Target, a bacterial AsnC/Lrp ligand-binding domain protein: MPLNAYVLIHVSGPQTMSALRKIQKFKGVMSAHVVVGPYDVIAFVEGDNHKEIGDLVFTKIRRVQGVTATTTCFAMEV

Starting nanobody: QVQLQESGGGLVQPGGSLRLSCAASGDISSIFPMGWYRQSPGKQRELVATIIPGIGPFHVYSVKGRFTISRENAKNAWYLQMNSLKPEDTGVYYCHAASSKSRQSWGQGTQVTVSS

Computed backbone of the complex, before any changes:
């Protein structure tokens, strides 16, 4: 079963648009947008399991030049 | 399976306001996150606003200061208050929800038309 998450991303100001364009192209990134708020970019991601999403975040998104921090928000069961 | 139903769209003059509502039913125990998207003719569906419980609402820059997303937990509903509407806001507005156990859920859409 696929998992979905939002990844909340801080990007250094001058690099926001170049980072956005790279993030939008990764496999597993369903969409990404520049937003107003405490973060600069929000990516909506999908993976087959937590490891796949973790790999996307740690080996791809975080390695984009200008990305300074990320926070991954999974849906919660209640 | 979560089912979503939008309401509140319509025809409005530039500068006017509308309040969109999204009601969720079915298996709503795991909804997270939730938001609004819109689609203009000939364009791809785009994010307008989303709310992540415990963190806060997020809006795209094009609606900054004009639109506000909110959630009413007791009714399993969320809303998009749209003020100072412009012709470029015209489109079909969809509510959206996702969870870790299920695929994305989309409503059928509600038309918003801003014209003089």
């Amino acid at each position: 079963m696929p998992l979905n998450a939002y990844v909340l991303i801080h990007v250094s100001g001058p690099q926001t648009m170049s980072a956005l364009r790279k993030i939008q192209k990764f496999k597993g990134v369903m969409s990404a947008h520049v937003v107003v708020g405490p973060y600069d970019v929000i990516a909506f991601v999908e993976g087959d399991n937590h490891k796949e999403i973790g790999d996307l975040v740690f080996t791809k998104i975080r390695r984009v030049q200008g990305v300074t921090a990320t926070t991954t928000c999974f849906a919660m069961e209640v | 399976q979560v089912q979503l139903q939008e309401s509140g769209g319509g025809l409005v003059q530039p500068g006017g306001s509308l309040r969109l509502s999204c009601a969720a039913s079915g298996d709503i125990s795991s909804i997270f996150p939730m938001g609004w998207y819109r689609q203009s003719p000939g364009k791809q569906r785009e994010l307008v606003a989303t709310i992540i419980p415990g963190i806060g609402p997020f809006h795209v820059y094009s609606v900054k200061g004009r639109f506000t997303i909110s959630r009413e937990n007791a009714k399993n509903a969320w809303y998009l208050q749209m003020n100072s509407l412009k012709p470029e806001d015209t489109g079909v507005y969809y509510c959206h929800a996702a969870s870790s156990k299920s695929r994305q859920s989309w409503g059928q859409g509600t038309q918003v038309t801003v014209s003089s």

The site is a largely hydrophobic stretch of target strands, including Y6, L8, I42, F44 and C73, bordered by the V35–V36 loop and both chain ends. Numbering is sequential along each chain, with no antibody scheme. All structures here, and every gain, loss or tie, are computed estimates rather than measurements.

At the start, binder F32 in CDR1 lies against target C73–A75. Binder I52, I55 and F58 in CDR2 gather around target L8, while H96, A98 and Q104 in CDR3 meet target F44. Each round edits the best binder so far, the incumbent, and only improvements carry forward.

Round 1, I52F/F58I/A98R/R103A, is predicted to impair binding. In the incumbent, I52 touches target Y6, L8 and C73, and A98 sits against target F44. Added bulk or charge may suit these spots poorly, but the variant has no reliable pose to check.

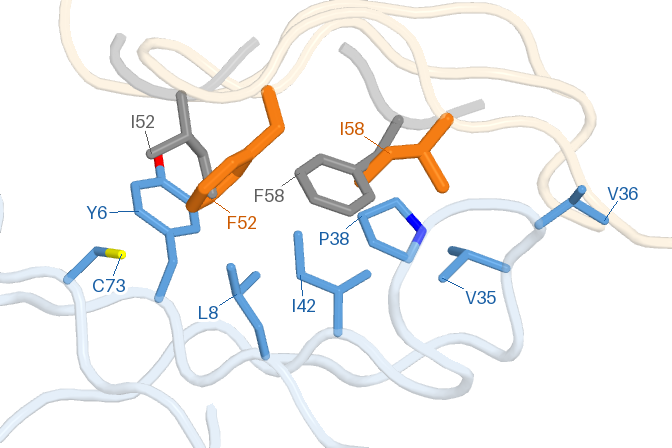
F58I and I52F near target Y6, L8 and V35, with old side chains gray, new ones orange and target residues blue. The close-ups each come from a single predicted structure, whose polar contacts are dashed; a bond that most other predictions lack is treated as absent in the text.

Round 2, S29I/I52M/H96I/S100W, underperforms badly in silico. Binder S100 starts against target A75, where tryptophan may not fit, and H96 against target F44. The new placement is uncertain, and no single edit can be blamed.

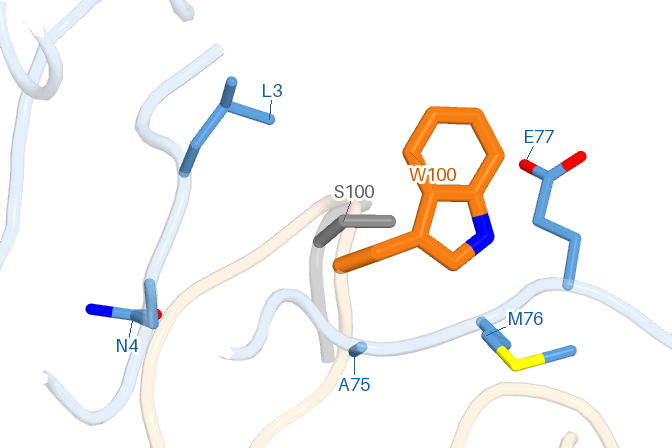
S100W, overlaid on the incumbent's pose, near target A75, M76 and E77.

Round 3, S29T/A98S, reduces predicted binding. Binder S29 only grazes target V78, whereas A98 contacts target F44. A hydroxyl beside that ring is a plausible cost, though the new contacts are unresolved.

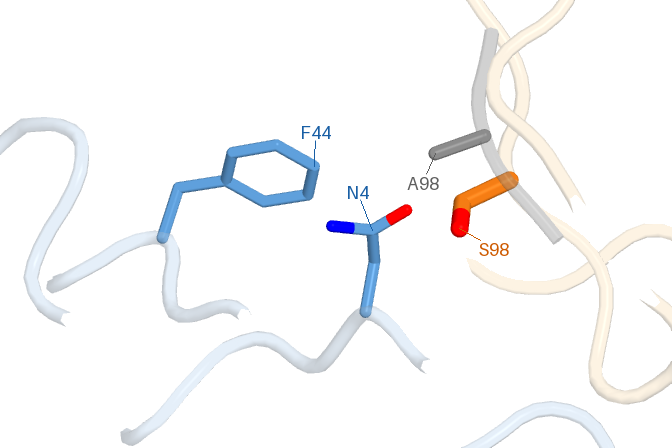
A98S beside target N4 and F44.

Round 4, F58L/S102I, is expected to give a weaker binder. The incumbent's F58 spans target L8, V35, P38, Y39 and I42, while S102 skims target N4. Without a trustworthy pose, the lost ring and the bulkier CDR3 residue both remain suspects.

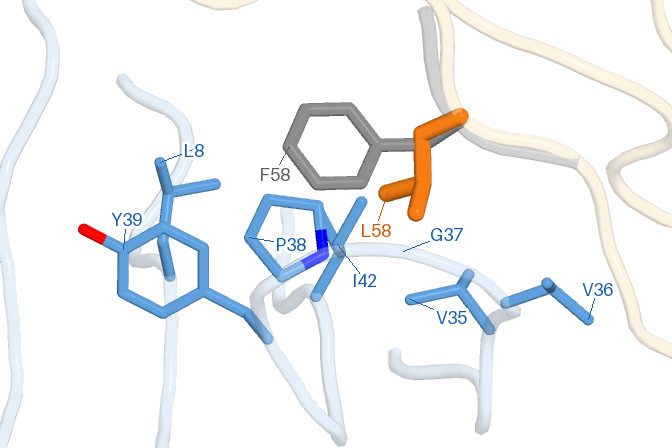
F58L, overlaid on the incumbent's pose, near target L8, V35 and Y39.

Round 5, S102N/R103K, underperforms in silico. Both original residues make only glancing contact with target N4, and both edits are conservative. The variant cannot be placed reliably, and the old contacts do not explain the loss.

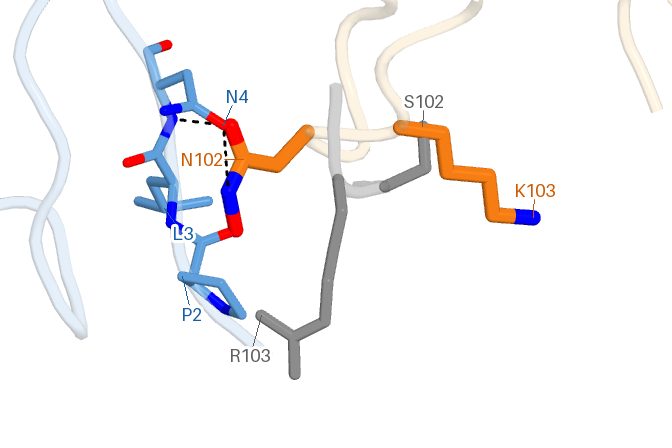
S102N and R103K beside target P2, L3 and N4.

In round 6, P33L/F58L/A98E, predicted binding is reduced. The edits alter the binder's partners for target Y6, L8 and F44 together. Burying glutamate against the last could be costly, but no dependable pose supports this.

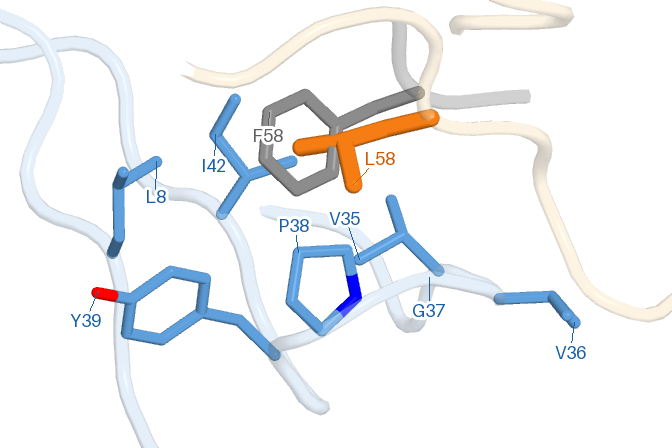
F58L among target L8, V35, P38 and I42.

Round 7, F32V/F58W/K101H/R103V, is predicted to impair binding. It removes the ring lying on target C73–A75 and the lysine that forms a salt bridge with target E77. Either might matter, although the resulting geometry is unclear.

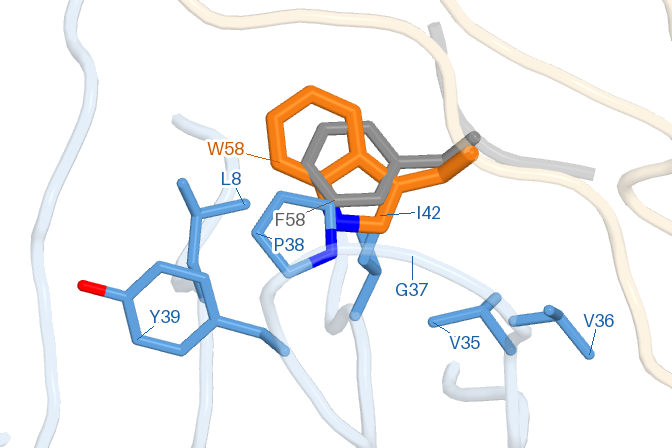
F58W near target L8, V35 and Y39.

Round 8, S29V/S30H/H96R/K101H, yields a binder expected to be weaker. Binder S30 and K101 both meet target E77 beforehand, and H96R may bring a long, charged side chain to target F44. No convincing pose emerges to separate these effects.

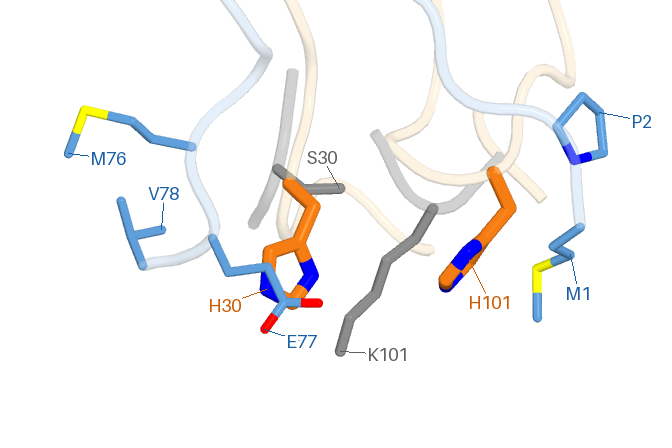
K101H and S30H, overlaid on the incumbent's pose, near target M76, E77 and V78.

Round 9, S29N/H96Y/A98Y/S99W, underperforms in silico. Three large aromatics enter a CDR3 segment facing target F44 and A75. Crowding is a reasonable guess, with the variant's placement in doubt.

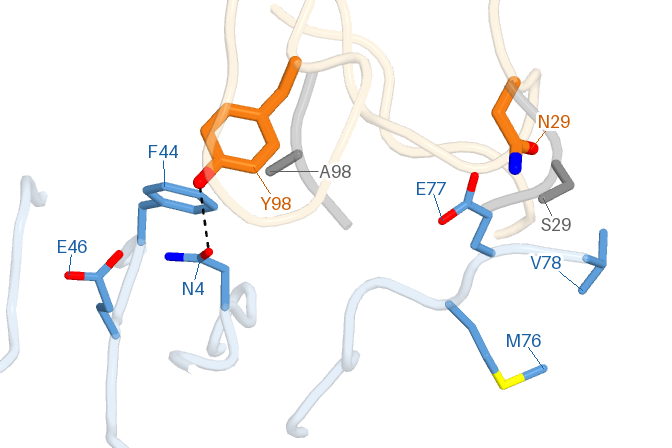
A98Y and S29N with target N4, F44 and V78.

Round 10, F32Y/A98L, is predicted to improve binding greatly. Binder L98 keeps alanine's contact with target F44 and extends to N4 and A5, suggesting that a medium-sized hydrophobe fills spare room. Binder Y32 retains target A75 but leaves C73 and F74. Elsewhere, binder Y61 gains a backbone hydrogen bond with target V34, binder P33 replaces S100 against target A75, and binder F58 leaves target I42. Neither edit is tested alone, and both enter the new incumbent.

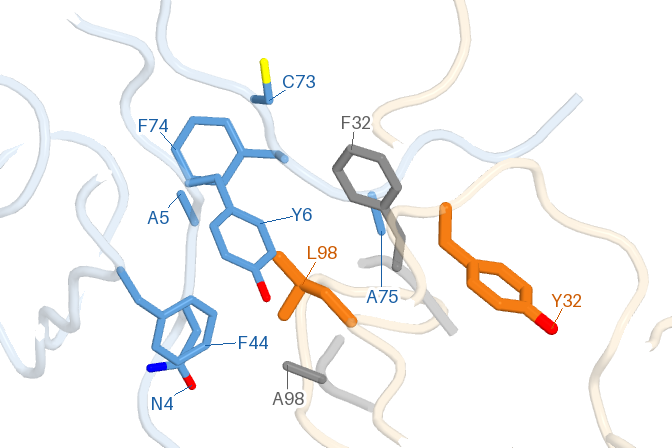
A98L and F32Y with target N4, A5, F44 and A75.

Round 11, S30G/T50S/S100V/R103Y, sharply reduces predicted binding. In this incumbent, S100 rests on target E77 and R103 on target M1, while binder S30 and T50 are marginal contacts. Losing polar side chains near the target's chain ends may hurt, but the variant has no credible pose.

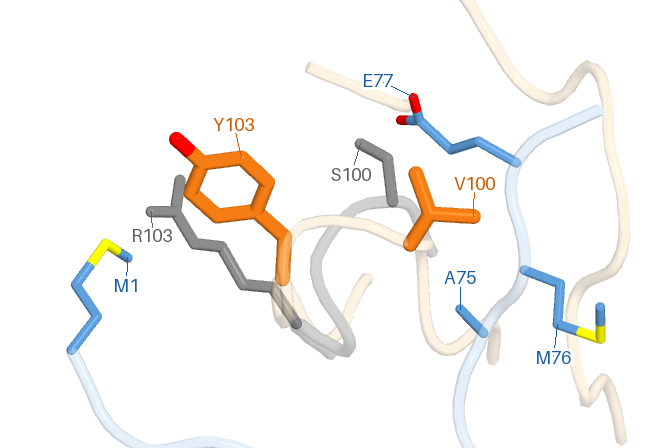
S100V and R103Y, overlaid on the incumbent's pose, near target M1 and E77.

Round 12, P57W/K101W/S102Y, is expected to give a much weaker binder. Both tryptophans remain peripheral. Binder Y102 still touches target L3 but lacks serine's hydrogen bonds to the backbones of target N4 and A75. The bond from binder Y61 to target V34 also disappears. The added bulk seems to disturb the fit without supplying new packing.

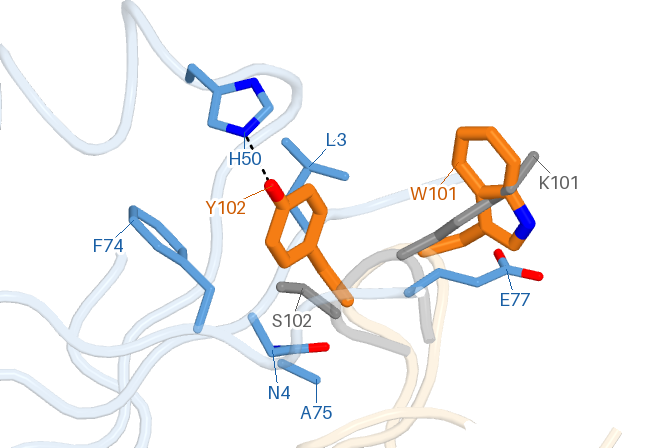
S102Y and K101W near target L3, N4 and A75.

Round 13, I31F/F58M/S100R, leaves predicted binding about unchanged. Binder M58 preserves most of the ring's contacts, F31 trades a backbone hydrogen bond with target M76 for packing, and R100 only brushes target E77. Binder K101 gains a hydrogen bond to target E77 as binder Y61 loses its bond to target V34. These shifts may cancel, and the incumbent stays.

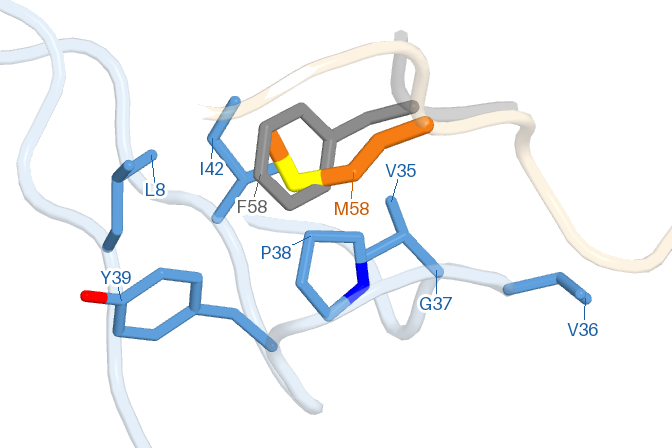
F58M against target L8, V35, P38 and Y39.

Round 14, S30N/I55L/F58I/S102G, outperforms in silico and becomes the incumbent. Binder N30 settles against target M76, L55 keeps target L8, and framework L47 and Y61 gain packing on target I42 and V34, respectively. Yet I58 holds only target V35, and G102 gives up serine's hydrogen bonds. Better seating of the framework may compensate, but the contacts explain the gain only partly.

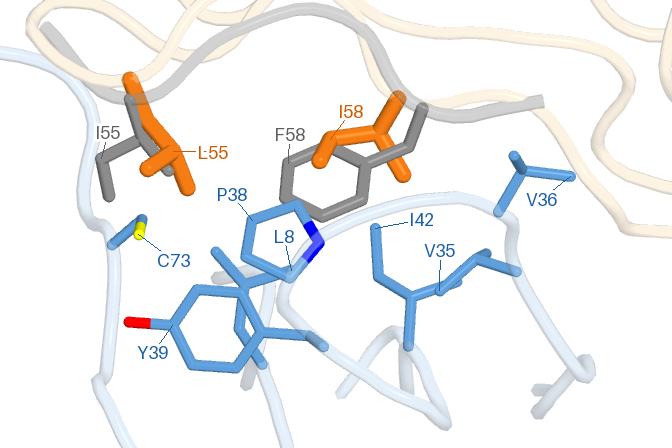
F58I and I55L near target L8, V35 and I42.

Round 15, P53K/L55I/G102S, is predicted to improve binding, and all three edits carry forward. Binder K53 reaches target M76, where proline had no consistent partner, perhaps using the hydrocarbon part of its side chain. The restored S102 meets target L3, and the restored I55 stays on target L8. Binder L98 adds target A75, while binder I52 loses target Y6. The credit cannot be divided among the edits.

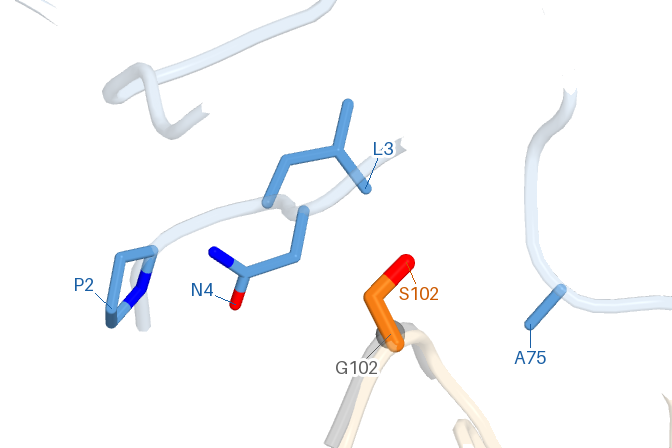
G102S beside target P2, L3 and N4.

In round 16, I55P/L98M/S100D, predicted binding is essentially unchanged. Binder P55 still meets target L8, M98 keeps target N4, Y6 and F44 but not A75, and D100 finds no stable partner. The main nonpolar contacts survive, which may explain the tie. The incumbent is retained.

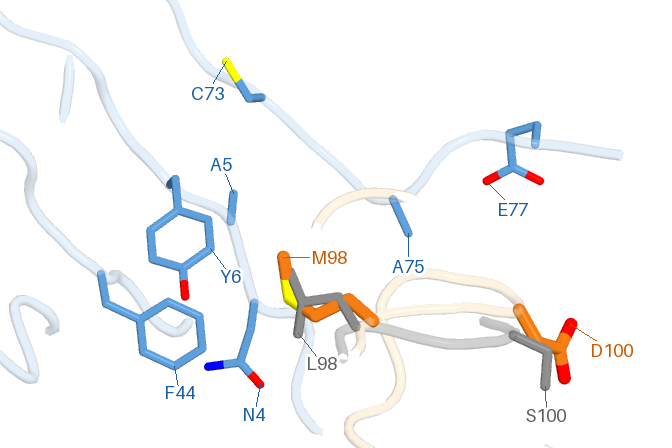
L98M and S100D with target Y6, F44 and E77.

Round 17, I58V/S100I/Q104D, is predicted to impair binding severely. The shorter binder V58 keeps target V35 but exchanges L8 for I42. Binder I100 puts a hydrophobe against acidic target E77, and D104 puts a carboxylate against aromatic target F44. Contact persists, so mismatched chemistry is a likely cause.

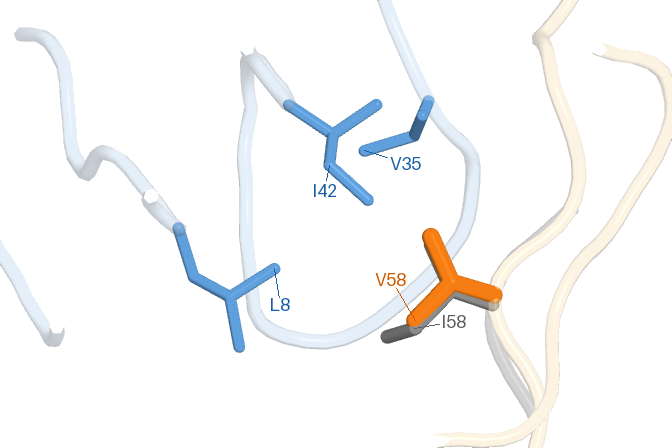
I58V among target L8, V35 and I42.

Round 18, Y32F/L98M, performs about level with the incumbent in silico and is not kept. Binder F32 preserves the packing and backbone hydrogen bond with target M76, while M98 covers the same target residues as leucine. The tyrosine hydroxyl appears dispensable here, hinting that A98L mattered more in round 10.

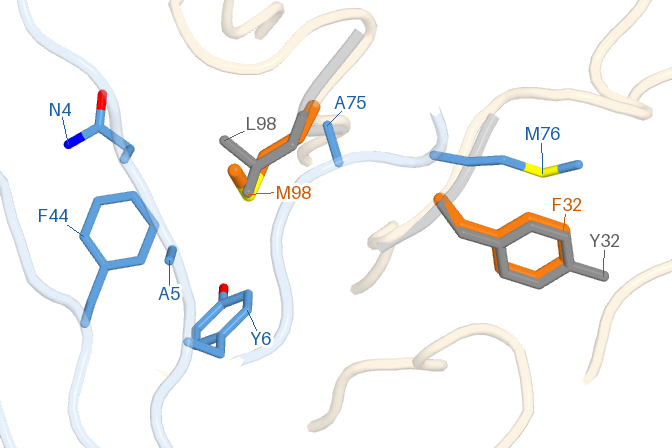
L98M and Y32F with target Y6, F44, A75 and M76.

The best design is the round 15 incumbent, which carries S30N/F32Y/P53K/F58I/A98L. Its interface is confidently modelled, and it is expected to be a much stronger binder than the start.

Final nanobody: QVQLQESGGGLVQPGGSLRLSCAASGDISNIYPMGWYRQSPGKQRELVATIIKGIGPIHVYSVKGRFTISRENAKNAWYLQMNSLKPEDTGVYYCHALSSKSRQSWGQGTQVTVSS

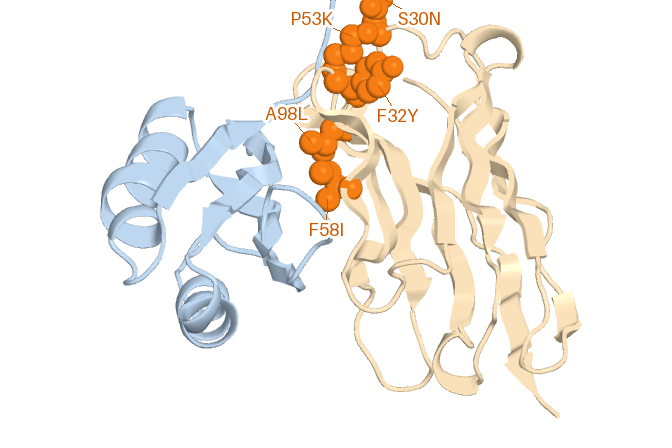
The final complex, with the target pale blue, the binder pale orange and side chains that differ from the start as orange spheres.

The predictions favor a medium-sized hydrophobe, leucine or methionine, at binder position 98 to cover target N4, Y6 and F44. They favor an aromatic at 32 and, in combination with other edits, lysine at 53, both against target M76. Nonpolar side chains at binder 52, 55 and 58 surround target L8, and 58 need not be aromatic. Serine suits binder 102 beside target L3. The framework also carries the interface, with binder Y37 hydrogen-bonded to target Y6, and binder H59 and Y61 paired through their backbones with target V36 and V34.

The computed losses all come from combined edits, so the cautions are tentative: avoid charged side chains facing target F44 at binder 96, 98 or 104, hydrophobes at binder 100 near target E77, and clusters of bulky aromatics in CDR3.